Reading an antibody interface on a phage terminase large subunit-like protein

A lysine in the middle of a helix is the most distinctive residue of this site: its long, positively charged side chain stands among small and greasy neighbours, so a binder has to satisfy a charge and cover hydrophobic surface at once. The target is a phage terminase large subunit-like protein from Sphingomonas, possibly only one domain of it. The binder is an antibody Fv, with a heavy chain (HC) and a light chain (LC). Every structure and every verdict on binding here is computed; none is measured.

Target sequence: MLTGDDAIARIKLCTATGGQVLGVDGIEIAAEGHVGRLDLILDLSARAITPEAAGQEAIGFVGAHAADNILFDVVTGHPEDVA

Starting binder, heavy chain then light chain: VH: QVQLQQSGPELVRPGVSVKISCKGSGYTFNDGLIHWVKQSHAKSLEWIGVFYPPDGNTNYNQKFKGRATMTVDKSSSTAYMELARLTSEDSAIYYCARTTVENYILSAMDYWGQGTSVTVSS VL: DIVLTQSPASLAVSLGQRATISCRASESLSVLNNNYLNWFQQKPGQPPKLLISAASNLESGVPARFIGSGSGTDFSLNIHPVEEDDTAMYFCQQDLLNPATFGGGTKLEIK

This is the structural model for those sequences.
């Protein structure tokens, strides 16, 4: 699980090296532990998009939702695994 | 102390391939990525692609995909870029450049090779 | 692809004066607190040399008279005071999204 800045760095490294971002999940830091947020799920795994387009959407998602109490889980794969 | 040393000038006919080398020294070669950049006359710069030595992953500019092939020989810390089916529009200076990765953060292209001139003439 | 538009294409500046080079991006290069815009200097017969990363971070060994600024889609490189050694081409470059792209360049001459 990553801060917003660390998630952006991870997404950029993934796309720079030809990897496919499959999704990004936002996770809230709460008193009883880490809580998944249903409103903070980006699922790109079923979409026929380029690695670059997936990276752009993932970067935008993290940029829009980053906060002190939000962590991100970035899911990656290779383009052939997406099909 | 970081150096990227490229192979010498190439003069070739249209339709052939050229393979350019880029030898890295003064740093741990696997700690970063090797980029290739074309500079045509009129000084415009175009990114060709990048190679990540640890796992061999690549990303190509679509303009060059299918014609450019990037490889690495880790044992000699040398990157290669082969450009196929050359035309006069491929006459340019070709650079390698590195970015480093620390804690998953990519740097800017901080060190460049001296450039390799490729001239395609009929 | 993110298009970077530099202006002016060339400028001549008197020794000791200020040179200002502009770079405009077709899309924002800012995400959170980071700006993914770099500046390069290229003298005749040499490779590009990195001057500034992340819009404003001065690279080691680069004189403090080079000042990068801006965010979003608008960035600038200021050189003050301009010295004779500054005669070169200057390029902005984005590294937010692949393919990495460069501005068209600005030729600086000392008159």
């Amino acid at each position: 699980m990553l801060t917003g800045d660390d998630a952006i760095a991870r997404i950029k490294l993934c796309t720079a090296t030809g990897g496919q971002v499959l999704g990004v999940d936002g996770i809230e830091i709460a008193a009883e532990g880490h809580v998944g947020r249903l409103d903070l799920i980006l699922d790109l795994s079923a979409r026929a998009i380029t690695p670059e387009a997936a990276g752009q959407e993932a970067i935008g998602f993290v940029g829009a939702h980053a906060a002190d109490n939000i962590l991100f889980d970035v899911v990656t794969g290779h383009p052939e695994d997406v099909a | 102390q970081v150096q990227l040393q490229q192979s010498g000038p190439e003069l070739v006919r249209p339709g052939v391939s050229v393979k350019i080398s880029c030898k890295g020294s003064g740093y741990t070669f696997n700690d970063g990525l090797i980029h290739w950049v074309k500079q045509s006359h009129a000084k415009s710069l175009e990114w060709i692609g990048v190679f990540y030595p640890p796992d061999g992953n690549t990303n190509y500019n679509q303009k060059f995909k299918g014609r450019a092939t990037m490889t690495v020989d880790k044992s000699s810390s040398t990157a290669y870029m082969e450009l196929a089916r050359l035309t006069s529009e491929d006459s340019a200076i070709y650079y390698c450049a590195r970015t480093t990765v620390e804690n998953y953060i990519l740097s800017a292209m901080d060190y460049w090779g001296q450039g390799t001139s490729v001239t395609v003439s009929s | 692809d993110i298009v970077l538009t530099q202006s002016p294409a060339s400028l001549a500046v008197s020794l000791g004066q200020r040179a200002t080079i502009s770079c405009r991006a077709s899309e924002s290069l800012s995400v959170l607190n980071n700006n993914y815009l770099n500046w390069f200097q290229q003298k005749p017969g040499q490779p590009p040399k990195l001057l500034i990363s992340a819009a404003s971070n001065l690279e080691s060994g680069v004189p403090a008279r080079f000042i990068g600024s801006g965010s979003g889609t608008d960035f600038s490189l200021n050189i003050h005071p301009v010295e004779e050694d500054d005669t070169a081409m200057y390029f902005c470059q984005q590294d937010l999204l692949n393919p990495a792209t460069f501005g068209g360049g600005t030729k600086l001459e000392i008159k």

Residues are numbered sequentially along each chain, not by an antibody scheme. The lysine is target Lys12. In the starting model, LC Tyr36 lies against it and the backbone of LC Asp95 hydrogen-bonds to it. Around it, the LC covers target Ile8, Ile59 and the Gly4/Asp5 end of the helix, while the HC covers Leu13 and the turn from Thr15 to Gly18. Each mutant below is built on the running best, which is the starting binder at first.

Mutant 1. Q: Two mutations in the first LC loop come together, V31L and N34I. LC Val31 sits against target Ile8 and Ile59, and LC Asn34 hydrogen-bonds to target Asp5. Is the pair likely to strengthen binding?
A: No, it probably weakens it, and the running best stays as it is. In the model, Leu31 keeps both isoleucine contacts, but Ile34 has no steady contact with the target. A likely reason is that isoleucine cannot replace the hydrogen bond to Asp5, though the pair was not separated.

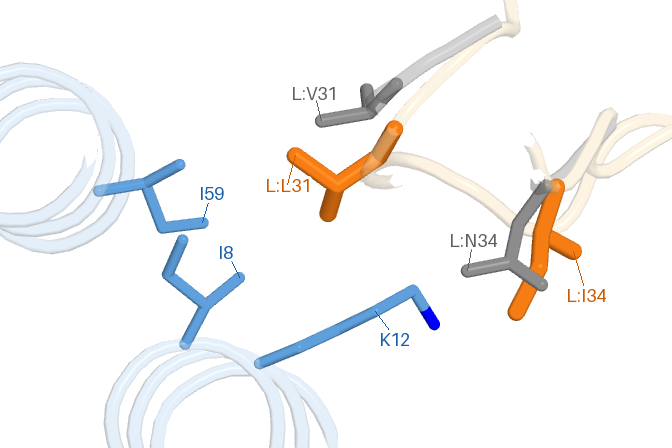
LC V31L and N34I, with the old side chains in gray, the new ones in orange and target residues Ile8, Lys12 and Ile59 in blue; the old binder is laid onto the new pose. Dashes in these pictures mark polar contacts in a single prediction; the description keeps to bonds found in a majority of the models.

Mutant 2. Q: HC Tyr104, in the third HC loop, lies against target Arg10 and Leu13. Y104F removes only its hydroxyl. Would the Y104F mutant bind the target better or worse than the running best?
A: Neither; the prediction is about the same, so the mutation is not adopted. Phe104 touches the same two residues. The aromatic ring probably does most of the work here, with the hydroxyl adding little.

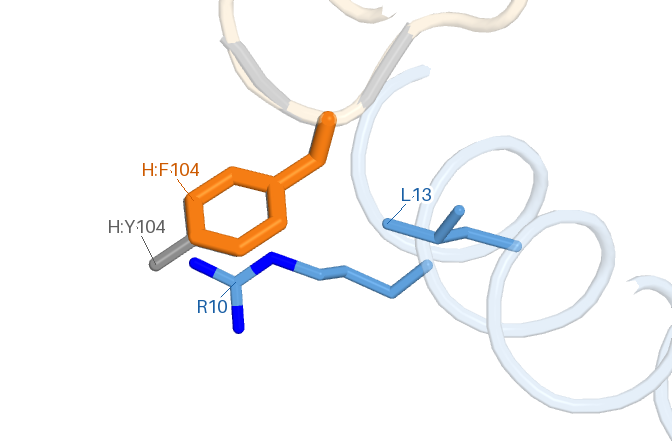
HC Y104F beside target Arg10 and Leu13.

Mutant 3. Q: HC Val50, at the start of the second HC loop, only grazes target Ala16. V50I adds one carbon to it. Is this mutation likely to be harmful to binding?
A: No, it is likely beneficial, and Ile50 joins the running best. The modelled contact hardly changes: Ile50 still just brushes Ala16. Slightly more greasy surface near a small alanine may help, but the contacts alone do not explain the gain.

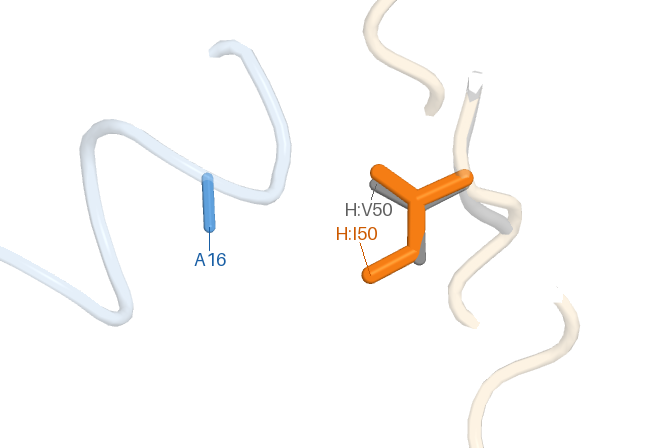
HC V50I beside target Ala16.

Mutant 4. Q: HC Thr58, also in the second HC loop, lightly touches target Thr17 and Gly18. T58Q puts a longer, still uncharged polar side chain there. Assuming this mutant were built, would it beat the running best at binding the target?
A: Probably not; they'd be even, and Thr58 is kept. The model shows a hydrogen bond between the backbones of residue 58 and target Thr17. That bond does not involve the glutamine side chain, which may be why the swap matters so little.

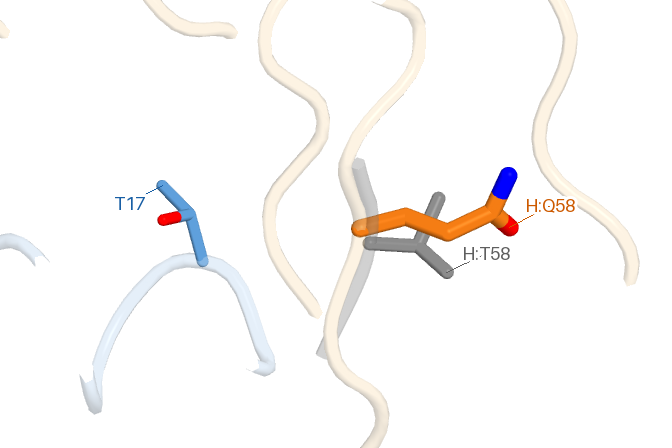
HC T58Q beside target Thr17.

Mutant 5. Q: HC Leu106, in the third HC loop, rests against target Leu13, one greasy side chain on another. L106K replaces it with a lysine. Would L106K disrupt binding to the target?
A: Yes, binding is predicted to be disrupted, and by a large margin; the running best is unchanged. Lys106 loses Leu13 and merely skims Ala16, and neighbouring HC Tyr104 loses its own contact with Leu13. A charged side chain is probably a poor partner for this hydrophobic patch.

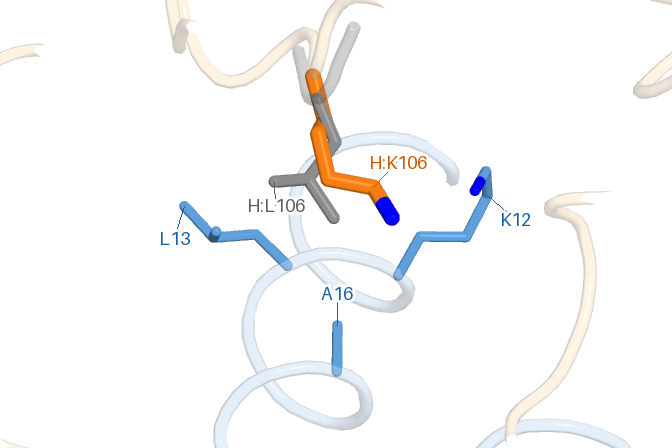
HC L106K beside target Lys12, Leu13 and Ala16.

Mutant 6. Q: HC Tyr52, in the second HC loop, lies against target Thr17. Y52F strips off the hydroxyl and keeps the ring. Does Y52F bring about stronger binding than that of the running best?
A: No; predicted binding matches the reference, and Tyr52 stays. Phe52 covers Thr17 just as the tyrosine does. The hydroxyl makes no recorded contact with the target, so its loss probably costs nothing.

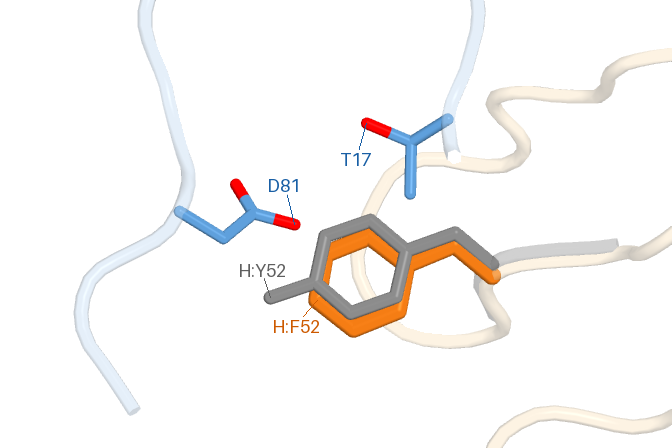
HC Y52F beside target Thr17 and Asp81.

Mutant 7. Q: HC Asn59 is a busy residue. Its side chain hydrogen-bonds to the target backbone at Thr15 and Ala16 and to target Glu52, and it also lies against Ala16 and Gly18. N59E keeps a similar shape but adds a negative charge. Is N59E likely to strengthen binding?
A: No, it probably weakens it, so Asn59 is retained. Glu59 keeps only the contact with Gly18, and its charge now sits close to the like charge of Glu52. Repulsion between the two is the likely reason, even though LC Asn98 picks up a hydrogen bond to the backbone of Thr15.

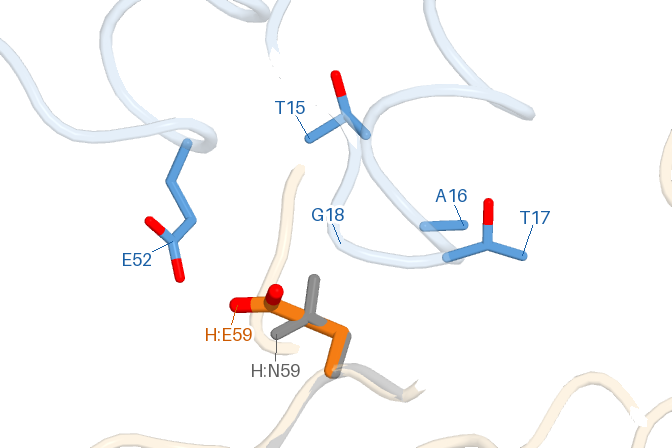
HC N59E beside target Thr15, Ala16, Thr17, Gly18 and Glu52.

Mutant 8. Q: Two LC mutations arrive together, N33T and Y36A. LC Asn33 only lightly meets target Asp5, while the ring of LC Tyr36 lies against target Lys12. Would this double mutant bind the target better or worse than the running best?
A: Worse than the reference, by prediction, and neither mutation is carried forward. Thr33 actually gains hydrogen bonds to Asp5, from both backbone and side chain, and LC Asp95 forms a salt bridge with Lys12. Against that, Ala36 hardly reaches Lys12, and LC Leu96 loses Ile59. The missing aromatic ring may outweigh the gains, but the pair cannot be split.

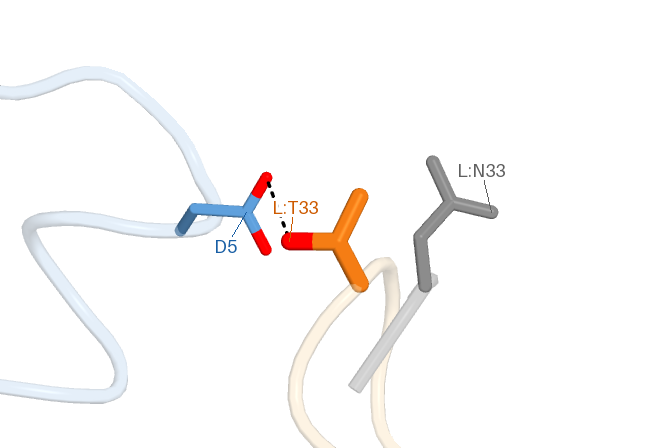
LC N33T beside target Asp5.

Mutant 9. Q: V31L appears again, this time with LC N98K. LC Val31 covers target Ile8 and Ile59, and the side chain of LC Asn98 hydrogen-bonds to the backbone of target Ala16. Is this pair likely to be harmful to binding?
A: Yes, likely harmful, and the running best remains. The antibody settles in a different pose: Leu31 now lies against target Glu57, and Lys98 reaches Gln20, Ala48, Ile49, Thr50 and Val82. A long, charged lysine may not fit where the compact asparagine sat, but with the whole pose moved, neither mutation can be blamed alone.

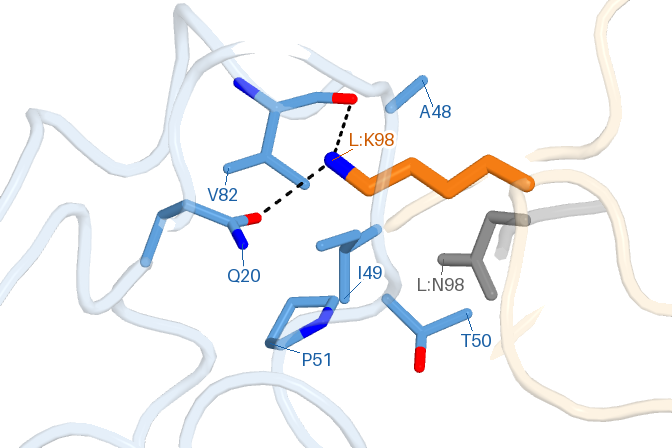
LC N98K beside target Gln20, Ala48, Ile49, Thr50, Pro51 and Val82, with the old binder laid onto the new pose.

Mutant 10. Q: Two neighbours in the first LC loop change, V31I and L32F. LC Val31 sits on target Ile8 and Ile59; LC Leu32 lies against Gly4, Asp5, Gly63 and Ala66. Assuming this mutant were built, would it beat the running best at binding the target?
A: Probably not; it would fall far short, and both original residues stay. Yet the model keeps every one of those contacts, and Phe32 even adds Val62. The contacts therefore don't explain the loss. The bulk of phenylalanine beside small glycines and an alanine is one possible cause, but the two mutations were not tested apart.

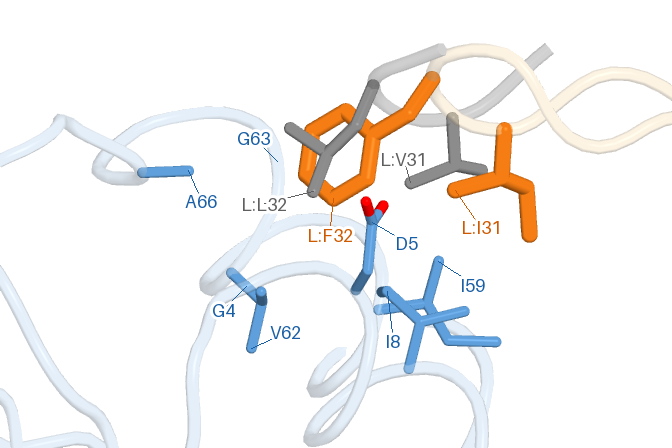
LC V31I and L32F beside target Gly4, Asp5, Ile8, Ile59, Val62, Gly63 and Ala66.

Mutant 11. Q: HC Thr58 returns, still brushing target Thr17 and Gly18. T58R gives it a long, positively charged side chain. Would T58R disrupt binding to the target?
A: No, binding looks undisturbed in the prediction, with no gain to carry forward. As with glutamine, the recorded contact is a backbone-to-backbone hydrogen bond with Thr17. The arginine side chain has no recorded contact of its own, which fits a neutral result.

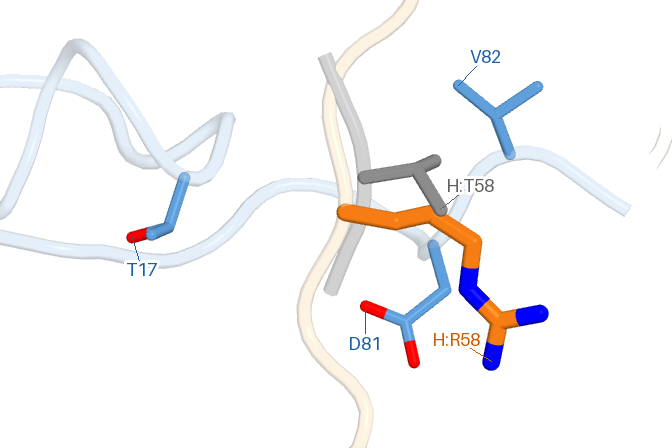
HC T58R beside target Thr17, Asp81 and Val82.

Mutant 12. Q: LC Tyr36 lies against target Lys12. Y36W offers a larger aromatic surface in the same place. Does Y36W bring about stronger binding than that of the running best?
A: No, binding is predicted to weaken, and greatly, so Tyr36 stays. Trp36 still covers Lys12 and also reaches Ile8, so the contact list looks richer, not poorer. It does not account for the loss; the extra bulk may simply be hard to accommodate.

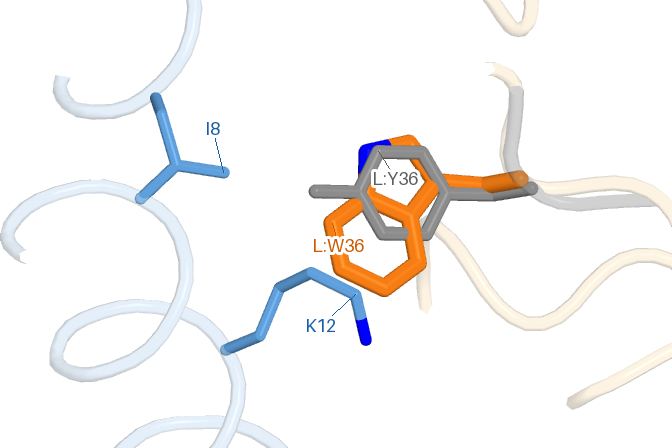
LC Y36W beside target Ile8 and Lys12.

Mutant 13. Q: LC Leu32 lies over target Gly4, Asp5, Gly63 and Ala66. L32G removes its side chain altogether. Is L32G likely to strengthen binding?
A: No, it probably weakens it severely, and Leu32 is kept. The prediction does not settle on a trustworthy arrangement, so no new contacts can be read from it. Losing the greasy side chain that covered this patch is the likely reason.

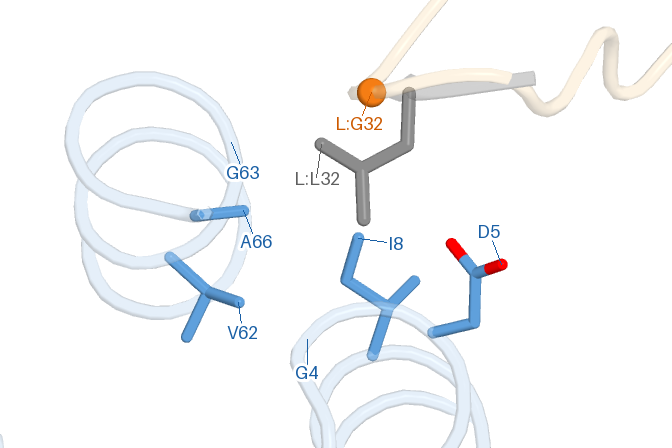
LC L32G beside target Gly4, Asp5, Ile8, Val62, Gly63 and Ala66.

Mutant 14. Q: HC Leu33, in the first HC loop, makes only slight contact with target Thr17. L33T makes it smaller and more polar. Would the L33T mutant bind the target better or worse than the running best?
A: Worse than the reference, by prediction, so Leu33 remains. Thr33 has no steady contact with the target. The loss of greasy surface may matter, though the original contact was so slight that it explains little.

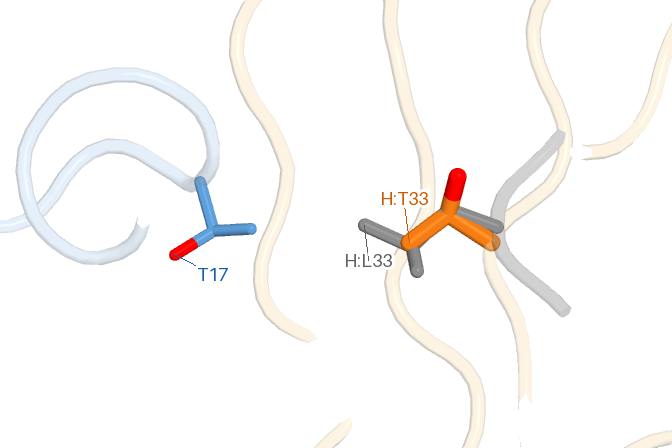
HC L33T beside target Thr17.

Mutant 15. Q: LC Leu97, in the third LC loop, lies against target Gln56. L97Y swaps it for a larger aromatic residue with a hydroxyl. Is L97Y likely to be harmful to binding?
A: No, it is likely beneficial, and Tyr97 enters the running best. It covers Gln56 and now Ile59 too, while LC Leu96 gains Lys12 and LC Asn98 gains Thr15. On the HC side, Asn57 lets go of Thr17 and Asn59 loses its hydrogen bond to Glu52. The broader aromatic surface over Ile59 probably helps to outweigh those losses.

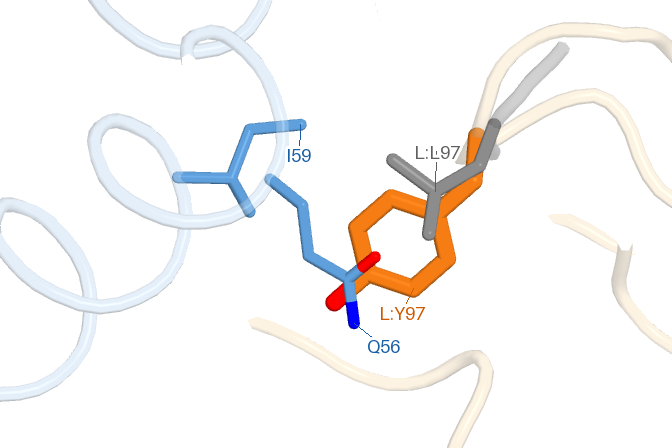
LC L97Y beside target Gln56 and Ile59.

Mutant 16. Q: One mutation falls on each chain, HC Y52L and LC L32V. HC Tyr52 lies against target Thr17; LC Leu32 covers Gly4, Asp5, Gly63 and Ala66. Assuming this mutant were built, would it beat the running best at binding the target?
A: Most likely, yes, and both mutations are carried forward. Leu52 keeps Thr17 and adds Val82, a greasy partner for a greasy side chain. Val32 gives up Gly63 but holds the other three, and LC Asn33 now hydrogen-bonds to Asp5 through both backbone and side chain. These gains plausibly explain the result, but the two mutations share the credit.

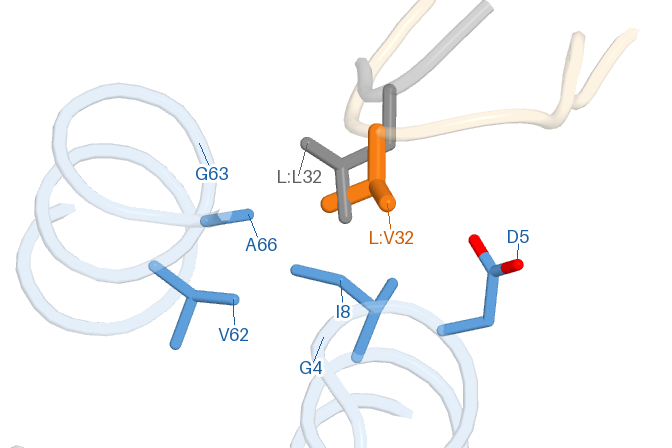
LC L32V beside target Gly4, Asp5, Ile8, Val62, Gly63 and Ala66.

This last mutant is the overall best. It carries HC V50I, HC Y52L, LC L32V and LC L97Y, and is predicted to bind far better than the starting binder.

Final binder, heavy chain then light chain: VH: QVQLQQSGPELVRPGVSVKISCKGSGYTFNDGLIHWVKQSHAKSLEWIGIFLPPDGNTNYNQKFKGRATMTVDKSSSTAYMELARLTSEDSAIYYCARTTVENYILSAMDYWGQGTSVTVSS VL: DIVLTQSPASLAVSLGQRATISCRASESLSVVNNNYLNWFQQKPGQPPKLLISAASNLESGVPARFIGSGSGTDFSLNIHPVEEDDTAMYFCQQDLYNPATFGGGTKLEIK

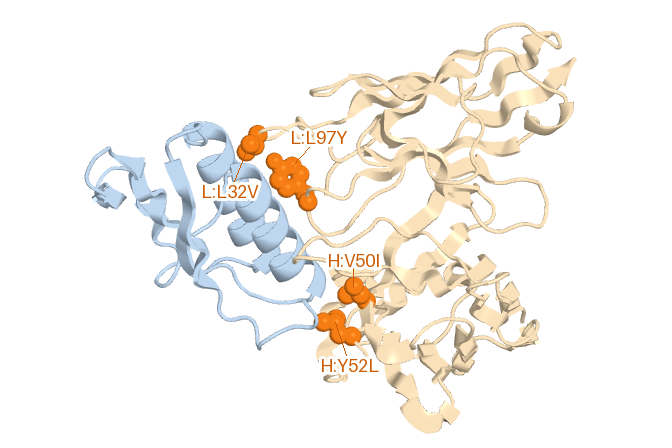
The whole final complex, with the target in pale blue, the binder in pale orange and the side chains that differ from the start as orange spheres.

What does this target want from a binder? The predictions favor an interface shared by both chains. Around Lys12, they favor a tyrosine at LC 36: tryptophan fares far worse, and alanine appears only in a losing pair. In the final model LC Asp95 adds a salt bridge to the same lysine. At Asp5, LC Asn33 and Asn34 supply hydrogen bonds, and the one mutant that replaces Asn34 with a greasy residue is weaker, though it changes Val31 as well.

The greasy patches want greasy partners of the right size. HC Leu106 belongs against Leu13, where lysine is heavily penalized, and HC Tyr104 needs its ring more than its hydroxyl. LC 32 seems to want a mid-sized aliphatic residue: glycine fails badly, phenylalanine fails in a pair and valine succeeds in one. LC Val31 is best left alone, since all its replacements sit in losing pairs. LC 97 favors tyrosine over Ile59 and Gln56. HC 50 favors isoleucine, and HC 52 accepts tyrosine or phenylalanine equally, with leucine promising but tested only alongside another mutation.

At the Thr15 to Gly18 turn, HC Asn59 is valuable for its uncharged hydrogen bonds to the target backbone, and a negative charge near Glu52 is to be avoided. HC 58 tolerates threonine, glutamine or arginine, so little is to be expected from it. The broader caution is that added bulk or extra contacts do not guarantee a better prediction: the tryptophan at LC 36 gains a contact and still loses badly.